Changing a minibinder against a winged helix-turn-helix regulator

The target was a bacterial transcriptional regulator of the winged helix-turn-helix family, possibly one domain of the full protein.

Target sequence: MSGNVLNDKTLELIAERFRLLGDPVRLRLLQTLEAGELSVADLVAATGAAQASVSKHLQLLLRGGLVQRRRQGMFVYYSVADGRVFELCDVVCGSLTAYLERELEQLGGHAGGDGEGRTPGHHDQGNG

Its site combined a helical surface, bearing V40, A41, Q51, A52, S55, K56 and Q59, with strands bearing R69, R71, F75, V76 and Y78. Loops supplied S39, G73 and M74.

Starting binder: MSEEVRAALERLRAAMEERGINPEPFASEIAAFGRFLEEMFGDEVEEMDPEDLFDEFLNFRELNFGQ

Here is the predicted structure of the unmutated complex.
């Protein structure tokens, strides 16, 4: 139940937010940051992305308000600015999981159950 | 090196000086950072304010010089 029609300005802001999330490296950076703040070196190690790529993605996330930073001495630490981003990702992950499970059933071709009876009740909430 | 990157490095040096950090000992690191900025940001470097440049320099140092 959406409830409300969004004006053009709000739709543009929402689209921009989704563009920020529309990159696997940025999603991995956010996922890595979920447990707490990390330095750039930690983020490079966790993502496996080139250092130039990590730096540019962090700048985008900073400007978009999904990440914040704190300087301590000659080091910079990054953290998630708005934890609601993970709620959004959980919803998308759950939807993707359901789609993939349906695709696997179709590839099996021999599954005894109809897809309807296989709503996985999947506790996708236990893992994104 | 582009003029945009050269101007950004001057902004970086100024930001270091405002924090009481002499840029001279970091000259080689700043030069390497300039090549990184050109490769990574190109013209977008014009949009980086001095505080962003300083923090990106610190990140670059951590990754490339272990500092």
């Amino acid at each position: 139940m959406s409830g409300n029609v969004l004006n053009d300005k709000t739709l543009e802001l929402i689209a921009e937010r989704f563009r920020l999330l529309g990159d696997p490296v940025r999603l991995r950076l956010l996922q890595t940051l979920e447990a707490g703040e990390l330095s750039v070196a930690d983020l490079v190690a966790a993502t496996g992305a080139a250092q130039a790529s990590v730096s540019k993605h962090l700048q985008l996330l900073l400007r978009g308000g999904l990440v914040q930073r704190r300087r301590q001495g000659m080091f910079v630490y990054y953290s998630v600015a708005d934890g609601r981003v993970f709620e959004l990702c959980d919803v998308v992950c759950g939807s993707l999981t359901a789609y993939l499970e349906r695709e696997l059933e179709q590839l099996g071709g021999h599954a005894g159950g109809d897809g309807e009876g296989r709503t996985p009740g999947h506790h996708d909430q236990g893992n994104g | 090196m582009s003029e945009e990157v050269r101007a950004a490095l001057e902004r970086l040096r100024a930001a270091m000086e405002e924090r009481g950090i002499n840029p001279e000992p970091f000259a080689s690191e700043i030069a390497a950072f300039g090549r990184f900025l050109e490769e990574m940001f190109g013209d977008e470097v014009e949009e980086m304010d001095p505080e962003d440049l300083f923090d990106e320099f610190l990140n670059f140092r951590e990754l490339n010089f272990g500092q």

The binder, 67 residues long, met the site mainly through its fourth helix. Each trial applied one or more swaps to the current lead, the best design up to that point. All structures and binding effects described here came from computation, not experiment.

Trial 1. E44D shortened a glutamate in the binder's third helix that formed a salt bridge with target K56. The prediction hardly moved, and the starting design stayed. Aspartate kept the bridge, suggesting that either acid could reach the lysine, although binder E47 lost its backbone hydrogen bond to target R63.

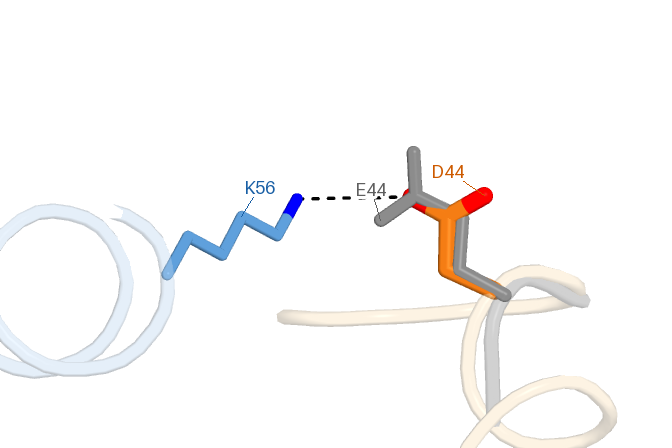
E44D beside target K56, with the old binder laid onto the new pose, the old side chain gray, the new one orange and target residues blue. Throughout, dashed lines are the polar contacts of just the one model drawn; the description keeps to bonds found in a majority of the models.

Trial 2. F54T replaced a fourth-helix ring that lay against target R71. The variant came out level in the prediction and was not kept. Threonine made no lasting target contact, binder I21 gained one with target M74, and binder E47 and L63 lost theirs with target R63 and V40. The ring appeared dispensable.

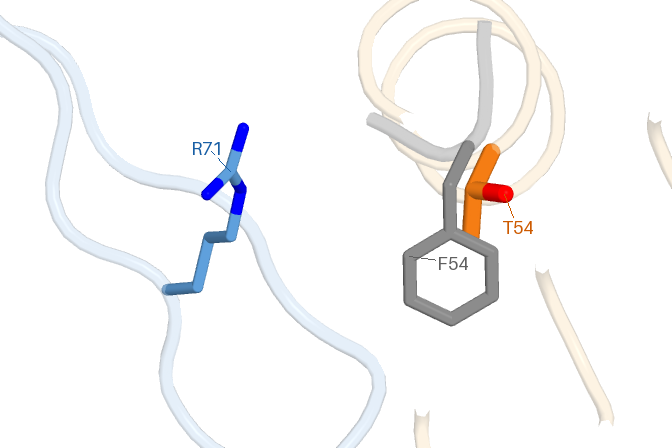
F54T near target R71.

Trial 3. E56T/E62N changed two fourth-helix acids. Binder E56 had hydrogen-bonded to target S55, while E62 had bonded to target S39 and the backbone of A41 and rested against A41 and F75. The modelled interaction got weaker, and the pair was dropped. T56 bonded to target Q59 instead, and N62 retained only F75. Asparagine may have been too short for the glutamate's hydrogen bonds, but neither swap was tested alone.

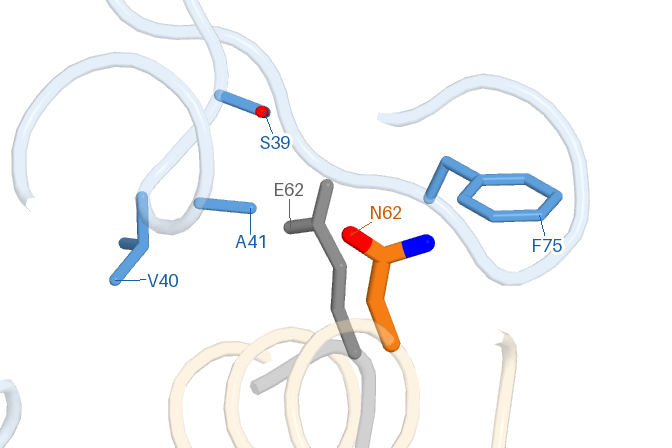
E62N with target S39, V40, A41 and F75.

Trial 4. E47Y altered the third-helix residue that had a backbone hydrogen bond to target R63. Predicted binding was essentially unchanged, so the current lead stood. Tyrosine found no stable partner on the target, which suggested that the bond had contributed little.

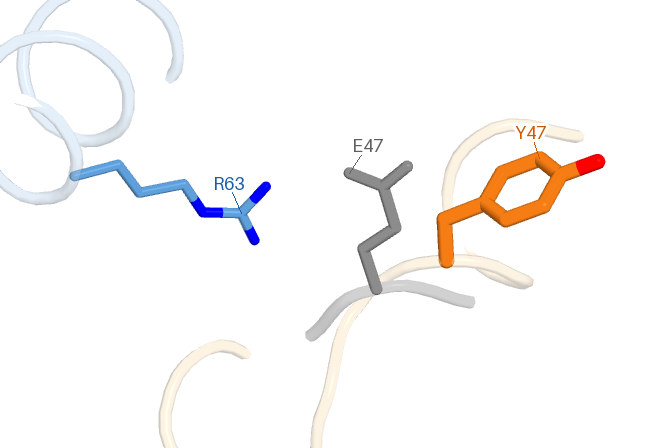
E47Y near target R63.

Trial 5. E47K/R61Y reversed the charge at that same position and replaced a fourth-helix arginine that only grazed target M74. This design came out behind in the prediction and was discarded. K47 kept the backbone bond, while Y61 had no consistent target contact. Binder E44 lost its bridge to target K56, and binder E62 lost target S39 and its side-on contact with A41. These indirect losses might explain the decline, though the trial could not assign them to either swap.

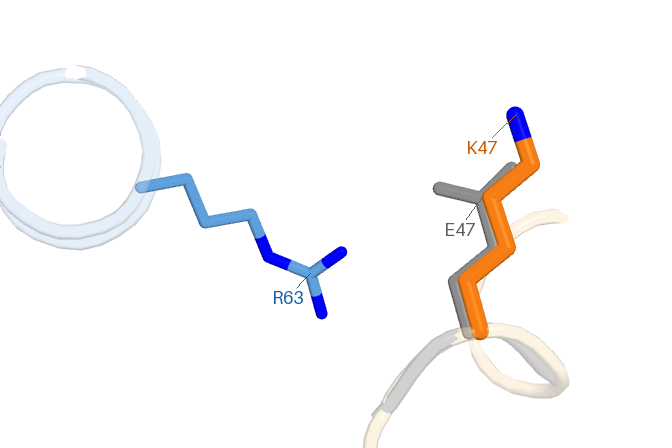
E47K near target R63.

Trial 6. E56D/L58I shortened the binder's partner for target S55 and reshaped a leucine nestled among target R71, M74 and V76. The modelled interaction got much weaker, and the swaps were rejected. The binder could not be placed reliably, leaving no new contacts to interpret. A shorter acid or a side chain branching close to the helix backbone could each have spoiled the fit.

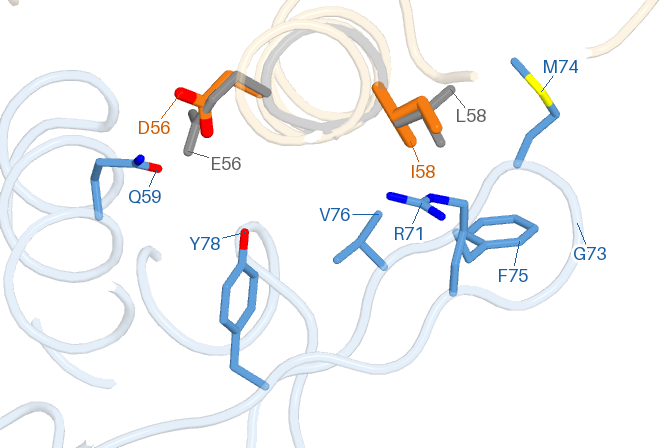
L58I and E56D with target Q59, R71, G73, M74, F75, V76 and Y78.

Trial 7. F36Y added a hydroxyl to a ring in the binder's second helix that sat against target A52 and S55. The modelled interaction got stronger, and this became the current lead. Tyrosine lay against target Q51 and A52, while binder L63 lost touch with target V40. A ring with a polar tip plausibly suited this partly polar surface, although no new hydrogen bond appeared.

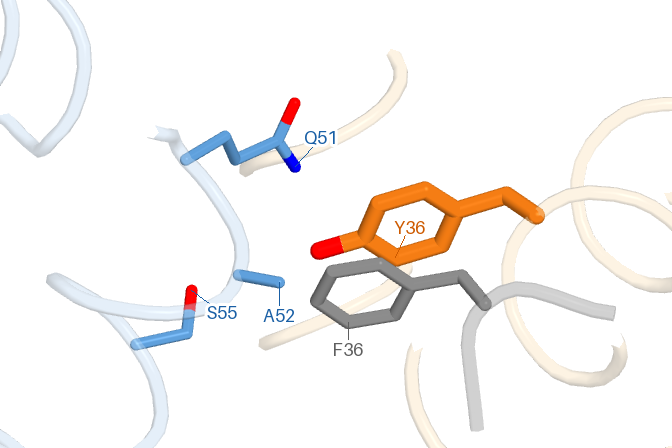
F36Y with target Q51, A52 and S55.

Trial 8. Y36L/D55Y removed that ring from target Q51 and A52 and replaced a fourth-helix aspartate that touched target R69 and V76 and formed salt bridges with R69 and R71. The prediction showed no real difference, and neither swap was kept. L36 merely brushed Q51, while Y55 lay against both arginines and V76. Binder M40, F41 and E44 lost their contacts with target K56, whereas binder R61 and L63 gained target M74 and V40. Gains and losses may have cancelled.

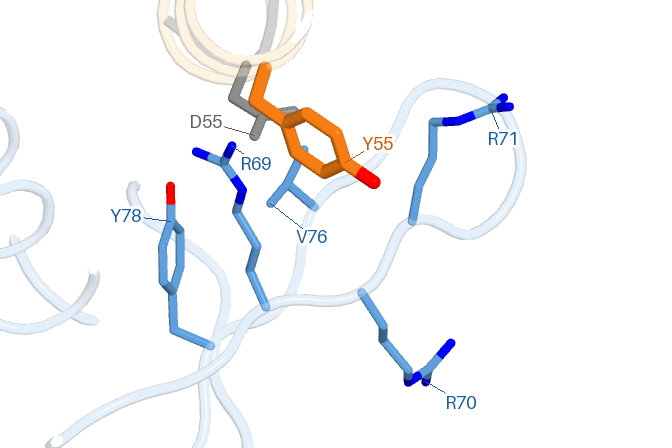
D55Y with target R69, R70, R71, V76 and Y78.

Trial 9. D55W put the largest side chain in place of the aspartate bridging target R69 and R71. It came out far behind in the prediction and was abandoned. Tryptophan spread over target R69, R70, R71 and V76, and binder L63 regained target V40. However, position 55 no longer formed salt bridges, binder E51 lost its bridge to R71, and binder E62 left target F75. The bulky indole may have disturbed the surrounding fit.

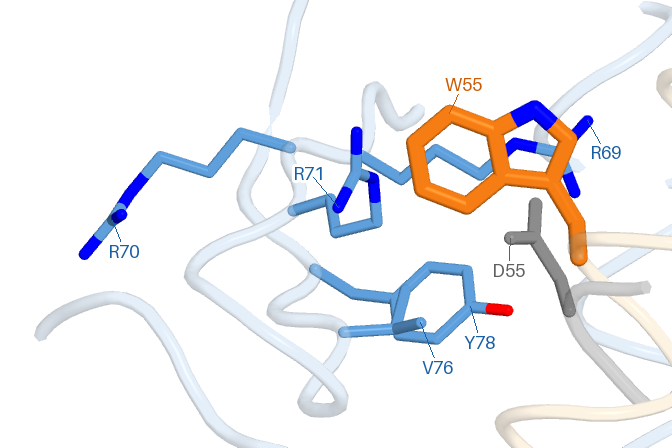
D55W with target R69, R70, R71, V76 and Y78.

Trial 10. L63V trimmed a leucine near the end of the fourth helix that touched target A41, V44 and Q51. The variant came out ahead in the prediction and took over as the current lead, carrying Y36 with it. Valine gave up V44 and settled against target V40, A41 and Q51. A compact hydrophobic group probably fitted this patch more closely.

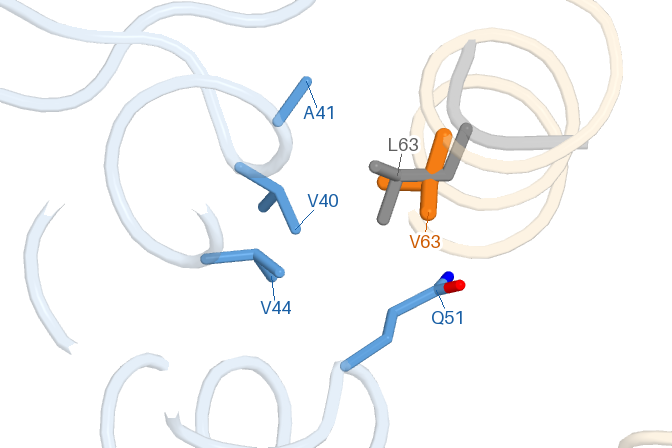
L63V with target V40, A41, V44 and Q51.

Trial 11. E47D shortened a binder acid that by now made only marginal contact with target R63. The modelled interaction held steady, and the swap was set aside. Aspartate had no persistent target contact, consistent with a position at the fringe of the interface.

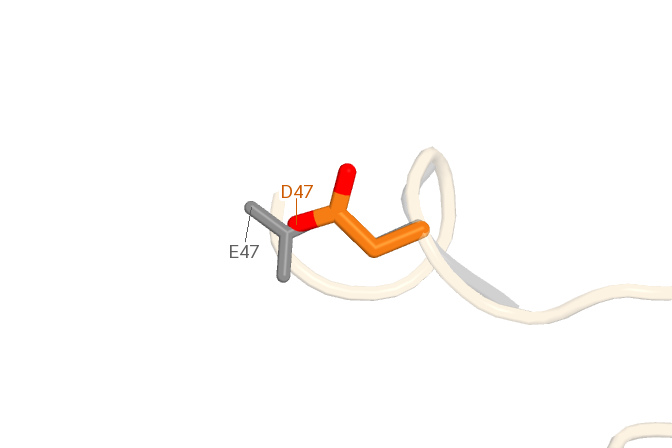
E47D, with no target residue close enough to be drawn.

Trial 12. I21L/E47D combined the same shortening, near target R63, with a swap at a binder loop residue that skimmed target M74. Again the prediction was level, and the current lead remained. L21 made fuller contact with M74, while D47 stayed marginal. Extra hydrophobic contact at this edge seemed to add little.

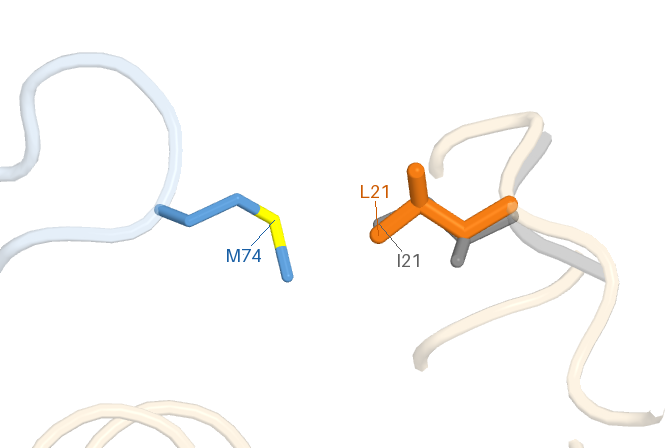
I21L beside target M74.

Trial 13. N59R replaced a fourth-helix asparagine that rested against target V40 and hydrogen-bonded to target Y78. Predicted binding became much weaker, so asparagine stayed. No dependable bound arrangement emerged. Arginine was probably too long for this central position, and it also brought positive charge toward an already basic site.

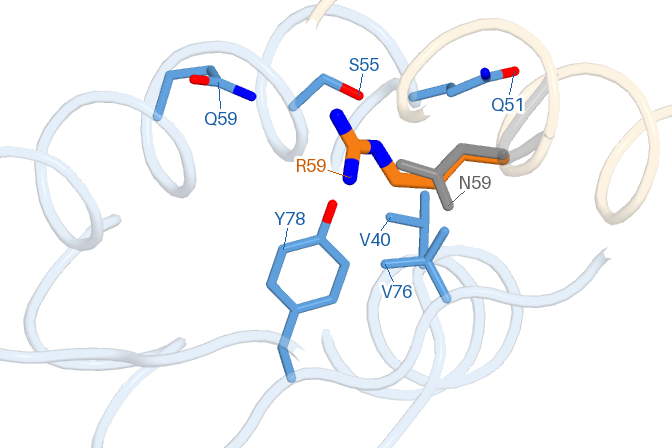
N59R, with the variant laid onto the earlier design's pose, among target V40, Q51, S55, Q59, V76 and Y78.

Trial 14. M40W enlarged a second-helix residue that touched target A52 and made a backbone hydrogen bond with target K56. It came out neither ahead nor behind in the prediction and was not adopted. Tryptophan preserved both contacts, so there was apparently room for a ring but no reward for sheer bulk.

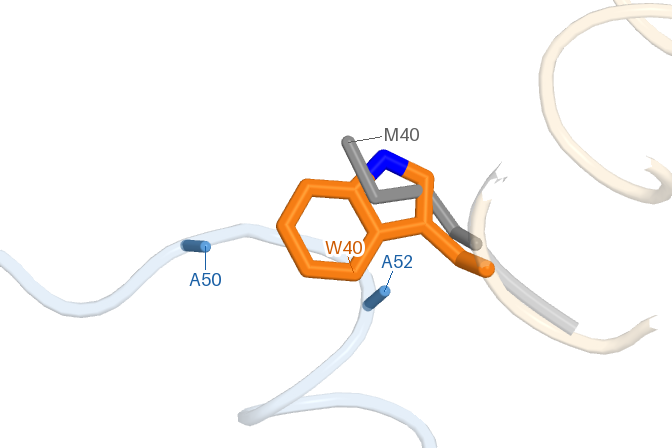
M40W near target A50 and A52.

Trial 15. M40F/F54I placed a smaller ring at that position, by target A52 and K56, and replaced the binder phenylalanine lying against target R71. The modelled interaction got stronger, and both swaps joined Y36 and V63 in the current lead. F40 and I54 kept their predecessors' contacts, and binder E56 gained a hydrogen bond to target Q59. A small adjustment in fit may have helped, but neither swap could be credited separately.

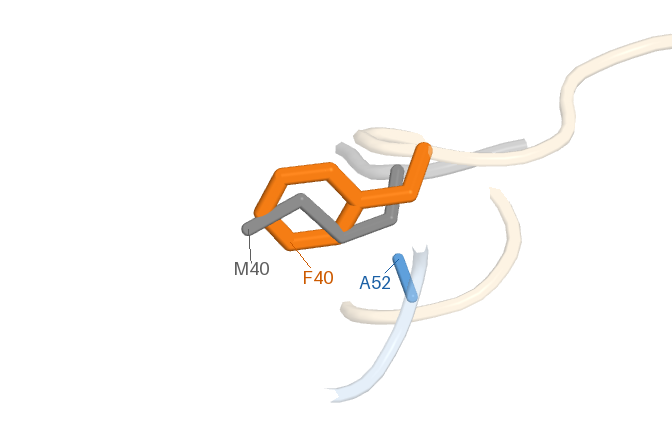
M40F beside target A52.

Trial 16. D55F exchanged the binder aspartate, which bridged target R69 and R71 and touched V76, for phenylalanine. The prediction stayed about where it was, and aspartate was retained. The ring covered target R69, R70, R71 and V76, while binder E51 and I54 lost R71 and binder E56 lost target Q59. Aromatic rings can lie favorably against arginine, which may have offset the missing salt bridges. The contacts were much like those of tryptophan, so they did not explain why that larger ring had fared so much worse.

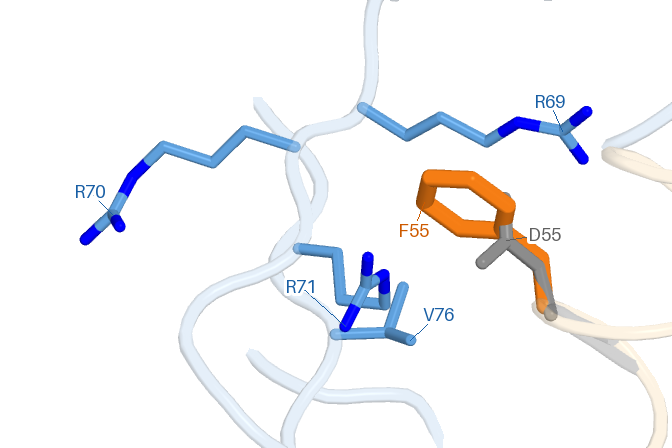
D55F with target R69, R70, R71 and V76.

Trial 17. D55Q offered a neutral amide in place of the same bridging aspartate. This variant fell behind in the prediction and was dropped. Glutamine still touched target R69 and V76 but formed no salt bridges. Binder I54 and E56 lost target R71 and Q59, though binder D52 gained a bridge to target R63. Glutamine presumably gave up the charge without supplying a compact ring in compensation.

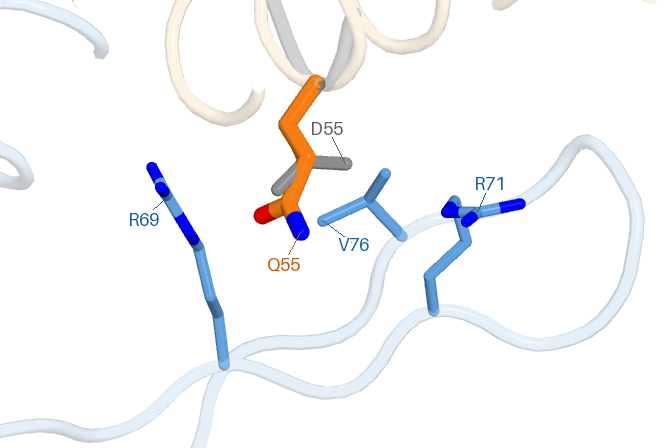
D55Q with target R69, R71 and V76.

Trial 18. R61Y, now on its own, replaced the binder arginine that lightly touched target M74. The modelled interaction got weaker, leaving the current lead in place. Tyrosine actually made closer contact with M74, so the contacts did not account for the result. It did suggest that this swap had contributed to the decline in trial 5.

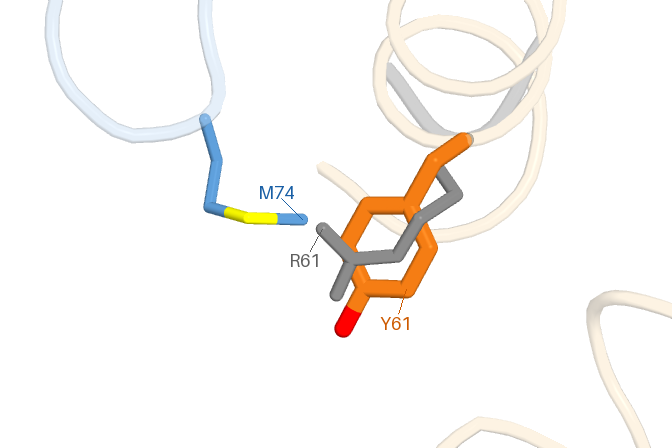
R61Y beside target M74.

Trial 19. E51D shortened a fourth-helix glutamate that formed a salt bridge with target R71. Predicted binding was much the same, and the swap was not kept. Aspartate maintained the bridge, although binder E56 lost its bond to target Q59. As at binder position 44, either acid seemed adequate.

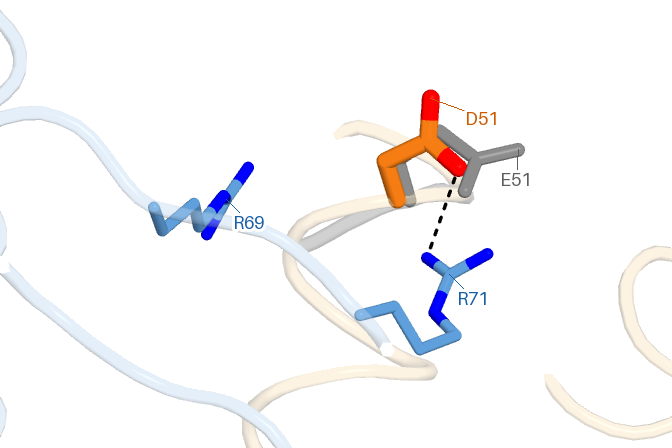
E51D with target R69 and R71.

The best design was that of trial 15, which carried F36Y/M40F/F54I/L63V. It came out far ahead of the start in the prediction, with a confidently modelled interface.

Final binder: MSEEVRAALERLRAAMEERGINPEPFASEIAAFGRYLEEFFGDEVEEMDPEDLIDEFLNFREVNFGQ

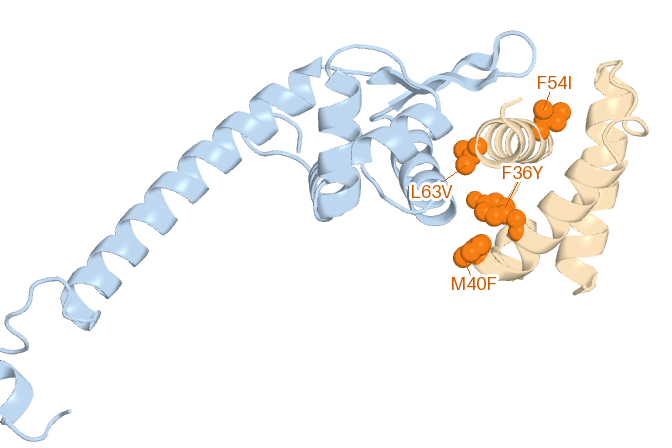
The whole final complex, with the target pale blue, the binder pale orange and side chains that differ from the start shown as orange spheres.

The predictions favored a binder that met the target's basic residues with acids: binder E51, D52 and D55 against target R69 and R71, and binder E44 against target K56. Either acid served at positions 44 and 51. At 55, phenylalanine was tolerated without gain, while glutamine and especially tryptophan were disfavored.

In the center, the favored design kept binder L58 against target R71, M74 and V76, and a small amide, N59, against target V40 and Y78. Binder E56 bonded to target S55 and Q59, and binder E62 to target S39 and A41. Support for keeping E56, L58 and E62 came from paired swaps, so their individual importance remained uncertain.

Around target V40, A41, Q51 and A52, the predictions favored a compact valine at binder position 63 and tyrosine at 36, with F40 and I54 beneficial as a pair. Position 47 appeared permissive. They argued against arginine at 59, tyrosine at 61, and the combinations E56T/E62N and E56D/L58I. Bulkier side chains often touched more of this target without improving predicted binding.